Designing a nanobody against a CdiI immunity protein

A tyrosine stood out at this site, on a helix near the C-terminus of the target, a CdiI immunity protein domain-containing protein from Pseudomonadota. The binder was a 114-residue nanobody. All structures and binding effects here came from computation, not measurement.

Target sequence: MRNDPAYLASLGELATLKNAIGAWFHQDAYLDFASDEDVWDDMFAGHDSEARQLLMAQIAALLQRSDDAIVGLWNSQAHSHTFASGAEARHFFGSMLEYFYGRGHVA

Starting nanobody: DVQLQESGGGLVQAGGSLRLSCAASGSFRNFVVVGWWRQAPGKEREFVARIFVTGSIKLADSVKGRFTISIDSAENTLALQMNRLKPEDTAVYYCFAFYAKDYWGQGTQVTVSS

Modelled complex:
Amino acid sequence: MRNDPAYLASLGELATLKNAIGAWFHQDAYLDFASDEDVWDDMFAGHDSEARQLLMAQIAALLQRSDDAIVGLWNSQAHSHTFASGAEARHFFGSMLEYFYGRGHVA
Amino acid sequence: DVQLQESGGGLVQAGGSLRLSCAASGSFRNFVVVGWWRQAPGKEREFVARIFVTGSIKLADSVKGRFTISIDSAENTLALQMNRLKPEDTAVYYCFAFYAKDYWGQGTQVTVSS
Repeated sequence: MRNDPAYLASLGELATLKNAIGAWFHQDAYLDFASDEDVWDDMFAGHDSEARQLLMAQIAALLQRSDDAIVGLWNSQAHSHTFASGAEARHFFGSMLEYFYGRGHVA
Repeated sequence: DVQLQESGGGLVQAGGSLRLSCAASGSFRNFVVVGWWRQAPGKEREFVARIFVTGSIKLADSVKGRFTISIDSAENTLALQMNRLKPEDTAVYYCFAFYAKDYWGQGTQVTVSS
């Protein structure tokens, strides 16, 4: 199960992020949600305080990697859509991180 | 646990410049956000400037056009260049970083005399 410790361990590096992408960006995600921000709101609400902080830290870690590595993580987990370029994928993860930070912090 | 250490504070005349630095025990590139806050006597700590891991920068309105924030990757330091300083910039300046939790430096005093 998505929150099973054994399953999360099987995902290896960046497991919290991988699990969240797979769980929320499934093939029907945008039938259930009207926008990226609607998905992100539900994703944020679906994680407790500790998991939210870990999720943000793992997005930050991903953003330090190459465009190919970022697209590779997306392709391994997401089923909702593909990105036209690695730069587009990087922009998506960056926007998501800034959105989450704004939900949890004042400045 | 991450440790942050500020330096570069001091006394400066109004209109002058000062450069603050912050060193960390870990790479600044690993943080979600790094930045500077300040606290004047009798006031609450207030936001000054920050950099997201994306490179996105935000400055408080009161310092826009005067302060610049940057990361020196080679020395792994966070810098705050403060130009055209005013007496109201007098405060203790704190380095901060966020990665899973908030980390704060001990602060460095900046005093701007008129």

Numbering is sequential along each chain, with no antibody scheme. Target residues are always marked as such, and the rest are the binder's.

That tyrosine, target Y101, initially lay against V33 in CDR1, F52 in CDR2 and F98 in CDR3. V32, V53 and Y99 covered a neighbouring helical patch around target A57 and A60, while framework residues W37 and F47 met the target's terminal A107. Each round was compared with the incumbent, the best design up to then.

1. Once T54N and F98Y were adopted, the binder was predicted to hold the target far more loosely, so the starting design stayed. In CDR2, T54 had rested on target G94 and hydrogen-bonded to target E98. F98 had lain among target Q53, M56, Y101 and H105. The variant had no reliable pose, and either replacement could have been responsible.

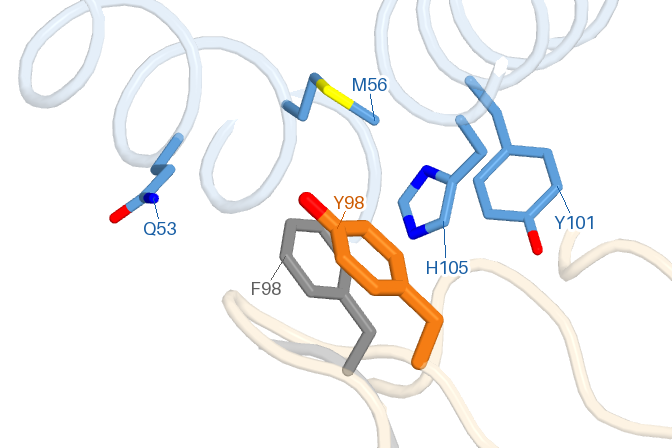
F98Y beside target Q53, M56, Y101 and H105, with the old side chain gray, the new one orange and target residues blue. Throughout, dashed lines are the polar contacts of just the one model drawn; a bond that most other predictions lack is treated as absent in the text.

2. With V33M and S56R, binding was likely to be much poorer. V33 had sat against target Y101, and S56 in CDR2 had only grazed target E98. Arginine near a glutamate looked attractive on paper, but no dependable complex emerged. Methionine may have been too long for the space beside the tyrosine.

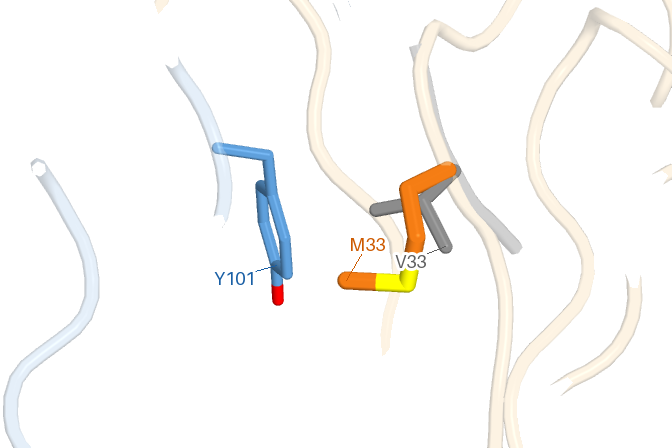
V33M beside target Y101.

3. When K58F and F98D were applied, predicted binding persisted about unchanged, and the incumbent was kept. K58 in CDR2 had brushed target A107, whereas F58 made no lasting contact. D98 gave up the ring's packing and only skimmed target Q53, Y101 and H105. The contacts did not explain why that loss cost so little.

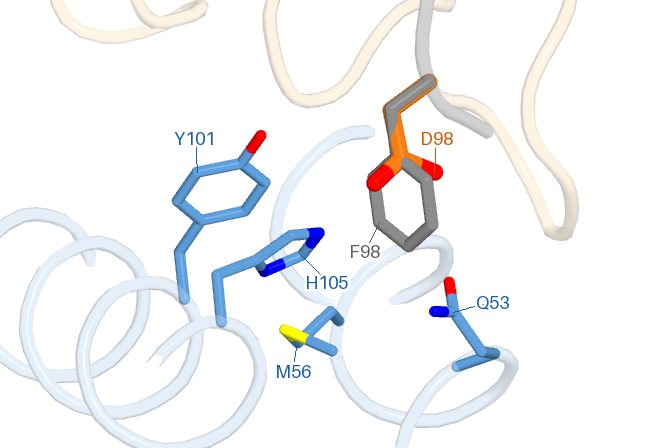
F98D with target Q53, M56, Y101 and H105.

4. When F31L and S56R were introduced into the incumbent, computed binding was weakened. F31 in CDR1 had no consistent contact with the target, though it might have supported its own loop. Arginine again replaced the serine near target E98, and again the variant could not be placed reliably, so there was no evidence of a salt bridge.

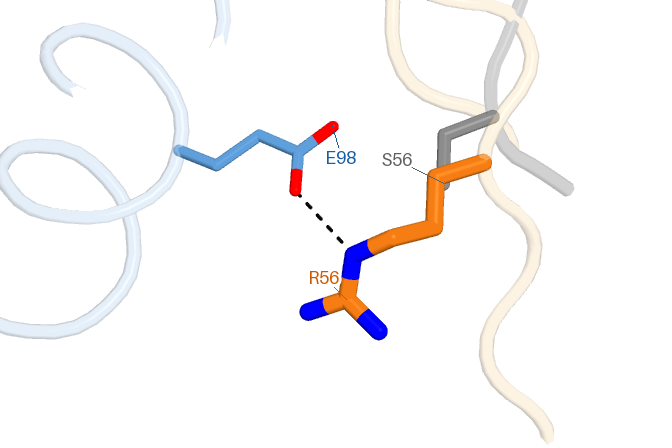
S56R near target E98.

5. By the model's reckoning, the variant with V33I and Y99I was a far weaker binder than the incumbent. V33 had met target Y101, and Y99 had covered target A57. Both positions stayed hydrophobic, yet no convincing pose remained. Shape may have mattered more, since isoleucine added bulk at 33 and put a branch next to the backbone at 99.

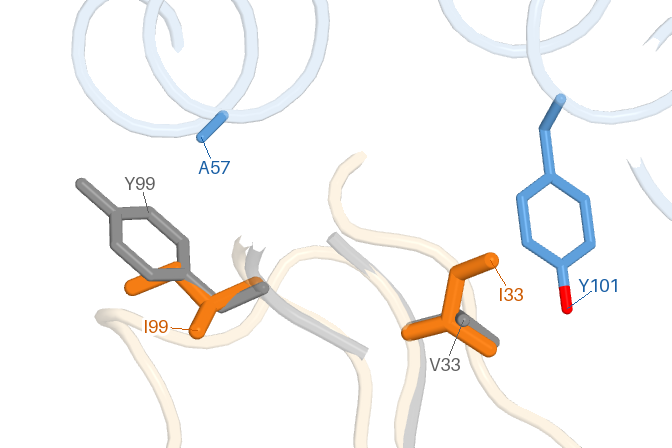
Y99I and V33I, laid onto the earlier design's pose, with target A57 and Y101.

6. Once F52Y and S56E were in place, the modelled binder held the target much more loosely. F52 had packed against target E98 and Y101, with S56 at the edge of that same glutamate. The new pose was uncertain. The added hydroxyl may have fitted badly, or E56 may have repelled target E98.

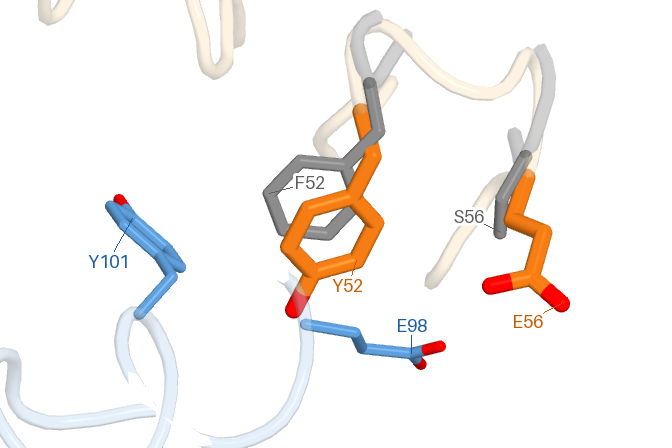
F52Y and S56E with target E98 and Y101.

7. If F52D and F98R were made, binding was expected to be far poorer. Both phenylalanines that flanked target Y101 became charged residues, and no trustworthy pose was found. Aspartate at 52 would plausibly have lost the ring's packing while bringing a negative charge up to target E98.

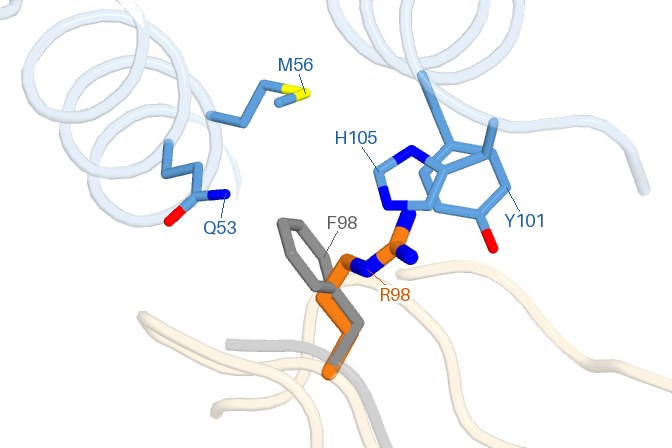
F98R, laid onto the earlier design's pose, with target Q53, M56, Y101 and H105.

8. When N30G and Y99R were applied, predicted binding strengthened greatly, and this variant became the incumbent. N30 in CDR1 had grazed target Q64, and G30 lightly touched target A60 as well. R99 traded the tyrosine's packing on target A57 for glancing contact with target Q53 and A57. Such thin contacts did not account for the gain. Glycine may have let CDR1 settle differently, but its effect was not isolated.

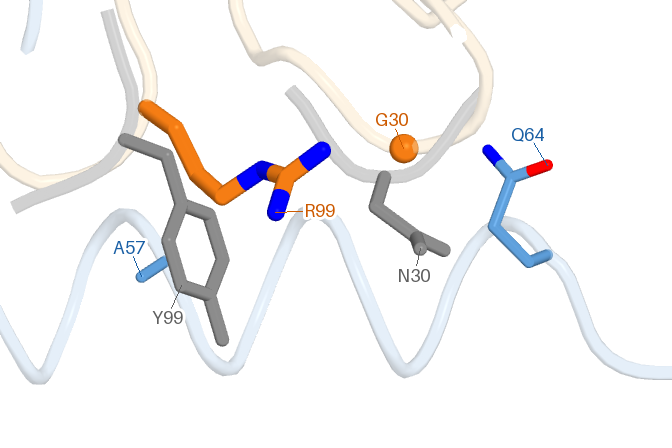
Y99R and N30G with target A57 and Q64.

9. When F98Y and A100L were introduced, computed binding improved, and both were carried forward. Y98 kept the ring's packing on target Q53, M56, Y101 and H105 and added a hydrogen bond to target Q53. In CDR3, A100 had hardly reached that glutamine, while L100 lay against target Q53, L54 and A57, probably burying more helix surface. F98Y had also appeared in round 1, so that loss likely reflected T54N or the different background.

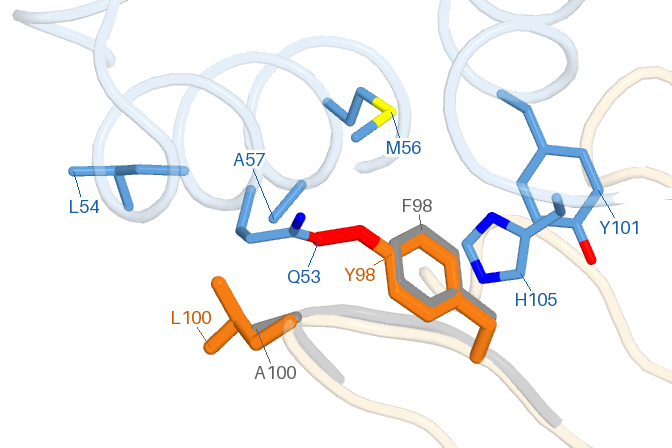
F98Y and A100L with target Q53, L54, M56, A57, Y101 and H105.

10. The model rated the variant with F52N and F96L a far weaker binder than the incumbent. F52 had by now been covering target L97, E98 and Y101, whereas F96 in CDR3 had only skirted target Y101 and H105. No credible complex was obtained. A small polar asparagine seemed a poor substitute for the ring over that largely nonpolar surface.

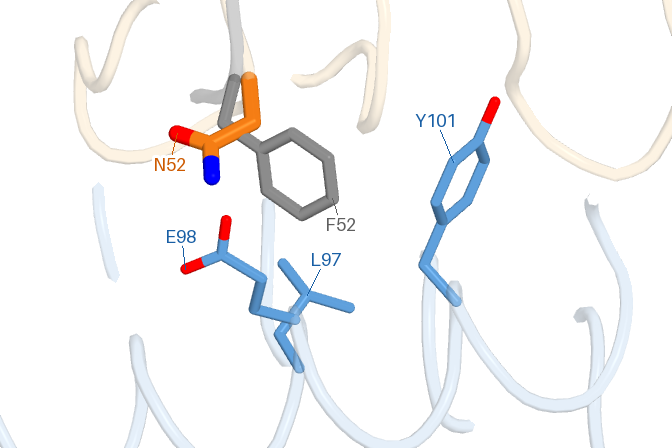
F52N, laid onto the earlier design's pose, with target L97, E98 and Y101.

11. Once V32I and V33I were adopted, predicted binding was far looser. I32 kept the valine's contacts with target L97 and Y101 and also reached target M56, while I33 still met target Y101. Elsewhere, Y98 lost its packing on target Q53, and D102 in CDR3 lost a hydrogen bond to target H105. Extra bulk in CDR1 may have nudged CDR3 out of place.

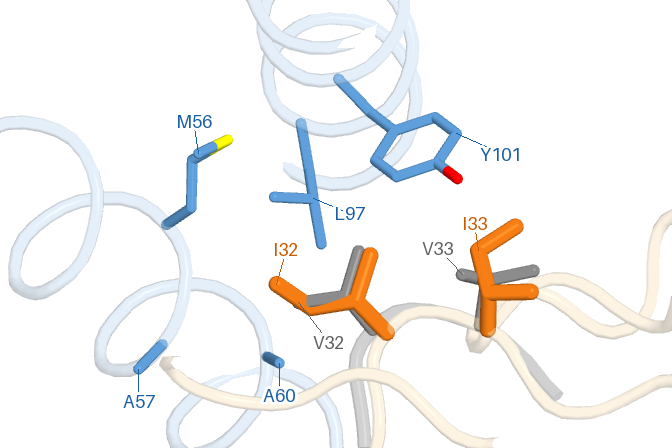
V32I and V33I with target M56, A57, A60, L97 and Y101.

12. With G30T and F96V, binding was likely to be much poorer. T30 brushed target A60 but no longer target Q64, and V96 lost the ring's light touch on target Y101 and H105. Hydrogen bonds formed from the R29 backbone to target Q64 and from T54 to target E98. However, V32 came off target Y101, Y98 stopped packing on target Q53, and R50 in CDR2 lost a salt bridge with target E98, suggesting that the whole binder had shifted.

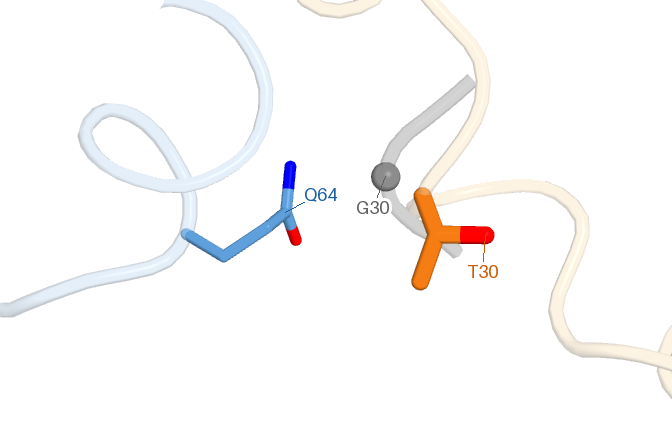
G30T near target Q64.

13. When F31T and S56P were applied, modelled binding weakened sharply. F31 and S56 had made only marginal contact, with target A60 and E98 respectively, yet the variant had no dependable pose. The cause may have been loop shape, because proline restricts the backbone and threonine fills much less space than phenylalanine.

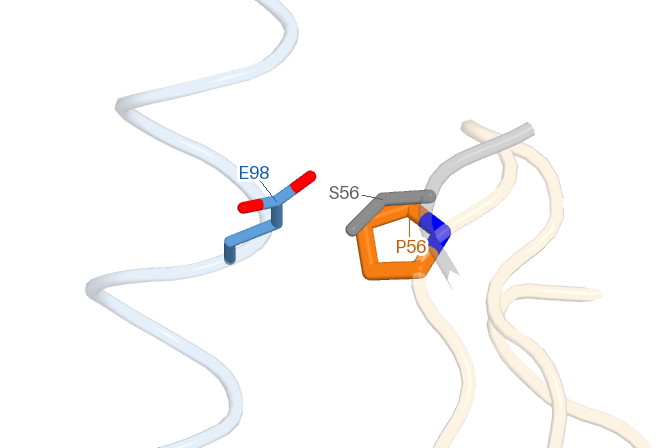
S56P near target E98.

14. When Y98H and D102E were introduced, predicted binding was greatly weakened. H98 still hydrogen-bonded to target Q53, as E102 did to target H105, but the smaller ring packed only on target Y101. T54 gained a hydrogen bond to target E98, while R29 left target Q64, V32 left target Y101 and the R50 salt bridge broke. Keeping the local hydrogen bonds apparently was not enough.

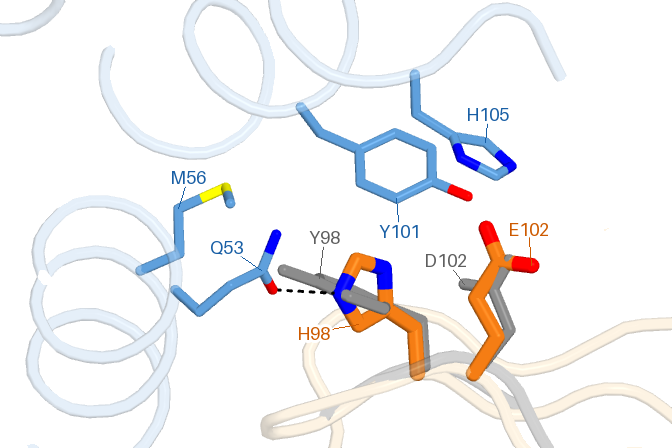
Y98H and D102E with target Q53, M56, Y101 and H105.

15. By the model's reckoning, Y98W with R99L gave a far weaker binder. L99 rested on target A57, as R99 had by then. W98 kept target Q53 and M56 but lost the hydrogen bond and the packing on target Y101 and H105, perhaps because the larger ring sat differently. S56 gained a hydrogen bond to target E98, but R29 lost its packing on target Q64 and D102 its bond to target H105.

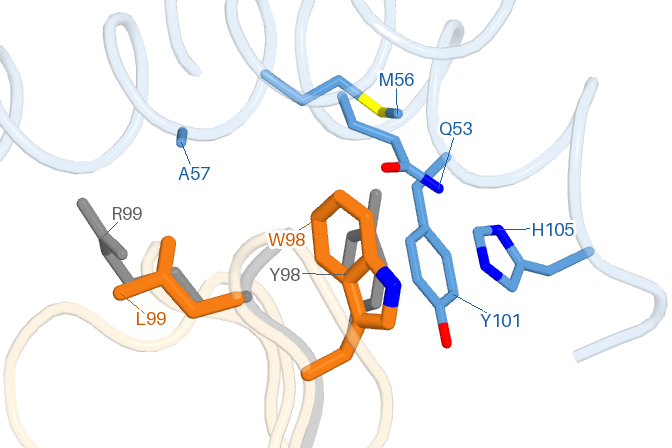
Y98W and R99L with target Q53, M56, A57, Y101 and H105.

16. Once V33A and R99L were adopted, the binder was predicted to hold the target more tightly, and it became the incumbent. A33 and L99 kept their predecessors' contacts with target Y101 and A57 respectively, and W37 gained packing on target V106. Alanine may have allowed a closer approach, consistent with the losses when 33 was enlarged. Since R99L was shared with round 15, Y98W looked the likelier cause of that earlier drop.

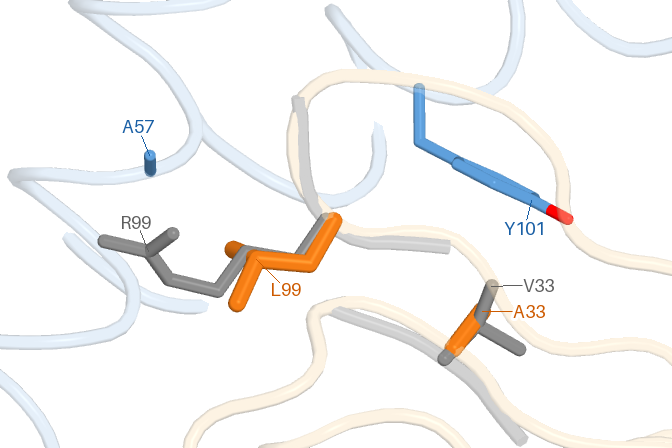
V33A and R99L with target A57 and Y101.

17. If R50N and D102H were made, binding was expected to be far poorer, so the incumbent stayed. N50 gave up the salt bridge with target E98 and only grazed target Y101. H102 packed on target H105, and its hydrogen bond moved to target Y101. V32 gained target M56 and T54 bonded to target E98, but W37, F47 and F52 lost target V106, A107 and L97 respectively. The salt bridge may have helped seat that side of the binder.

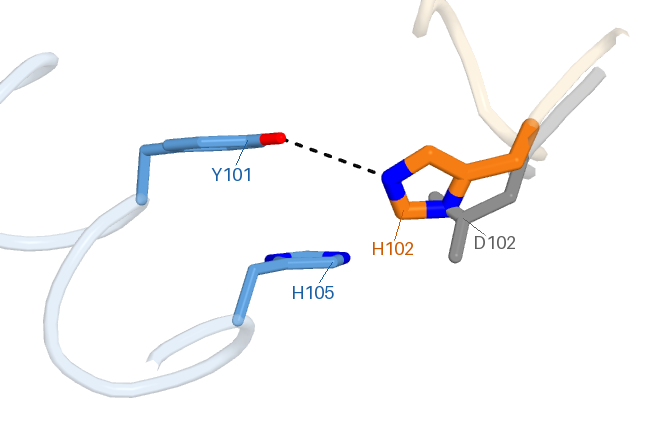
D102H with target Y101 and H105.

The best design overall came from round 16 and carried N30G, V33A, F98Y, Y99L and A100L. It had a confidently modelled interface and was predicted to bind far better than the start.

Final nanobody: DVQLQESGGGLVQAGGSLRLSCAASGSFRGFVAVGWWRQAPGKEREFVARIFVTGSIKLADSVKGRFTISIDSAENTLALQMNRLKPEDTAVYYCFAYLLKDYWGQGTQVTVSS

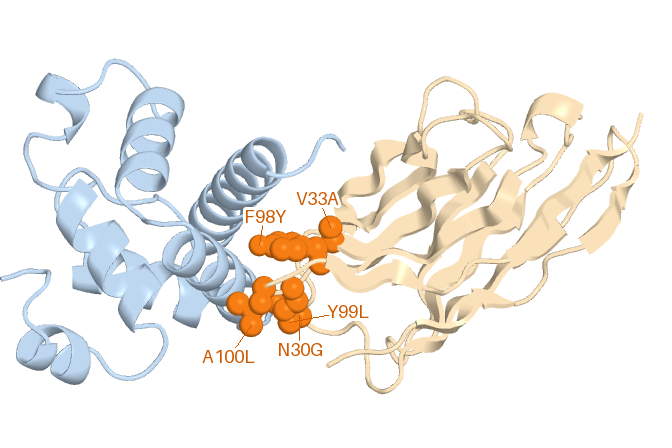
The whole final complex, with the target pale blue, the binder pale orange and side chains that differ from the start as orange spheres.

The predictions favored a close, mostly nonpolar fit around target Y101, with valine at 32, a small residue at 33, phenylalanine at 52 and tyrosine at 98, which also hydrogen-bonded to target Q53. Leucines at 99 and 100 suited the helix around target L54 and A57, and glycine was favored at 30. R50 paired with target E98 and D102 with target H105. At the edges, R29 met target Q64, T54 met target G94, and W37 and F47 held target V106 and A107.

Because replacements came in pairs, the warnings are inferences. The predictions argued against added bulk at 32 or 33, histidine or tryptophan at 98, giving up R50, and disturbing F31, F52, S56 or F96. A new hydrogen bond to target E98 never made up for lost contacts elsewhere.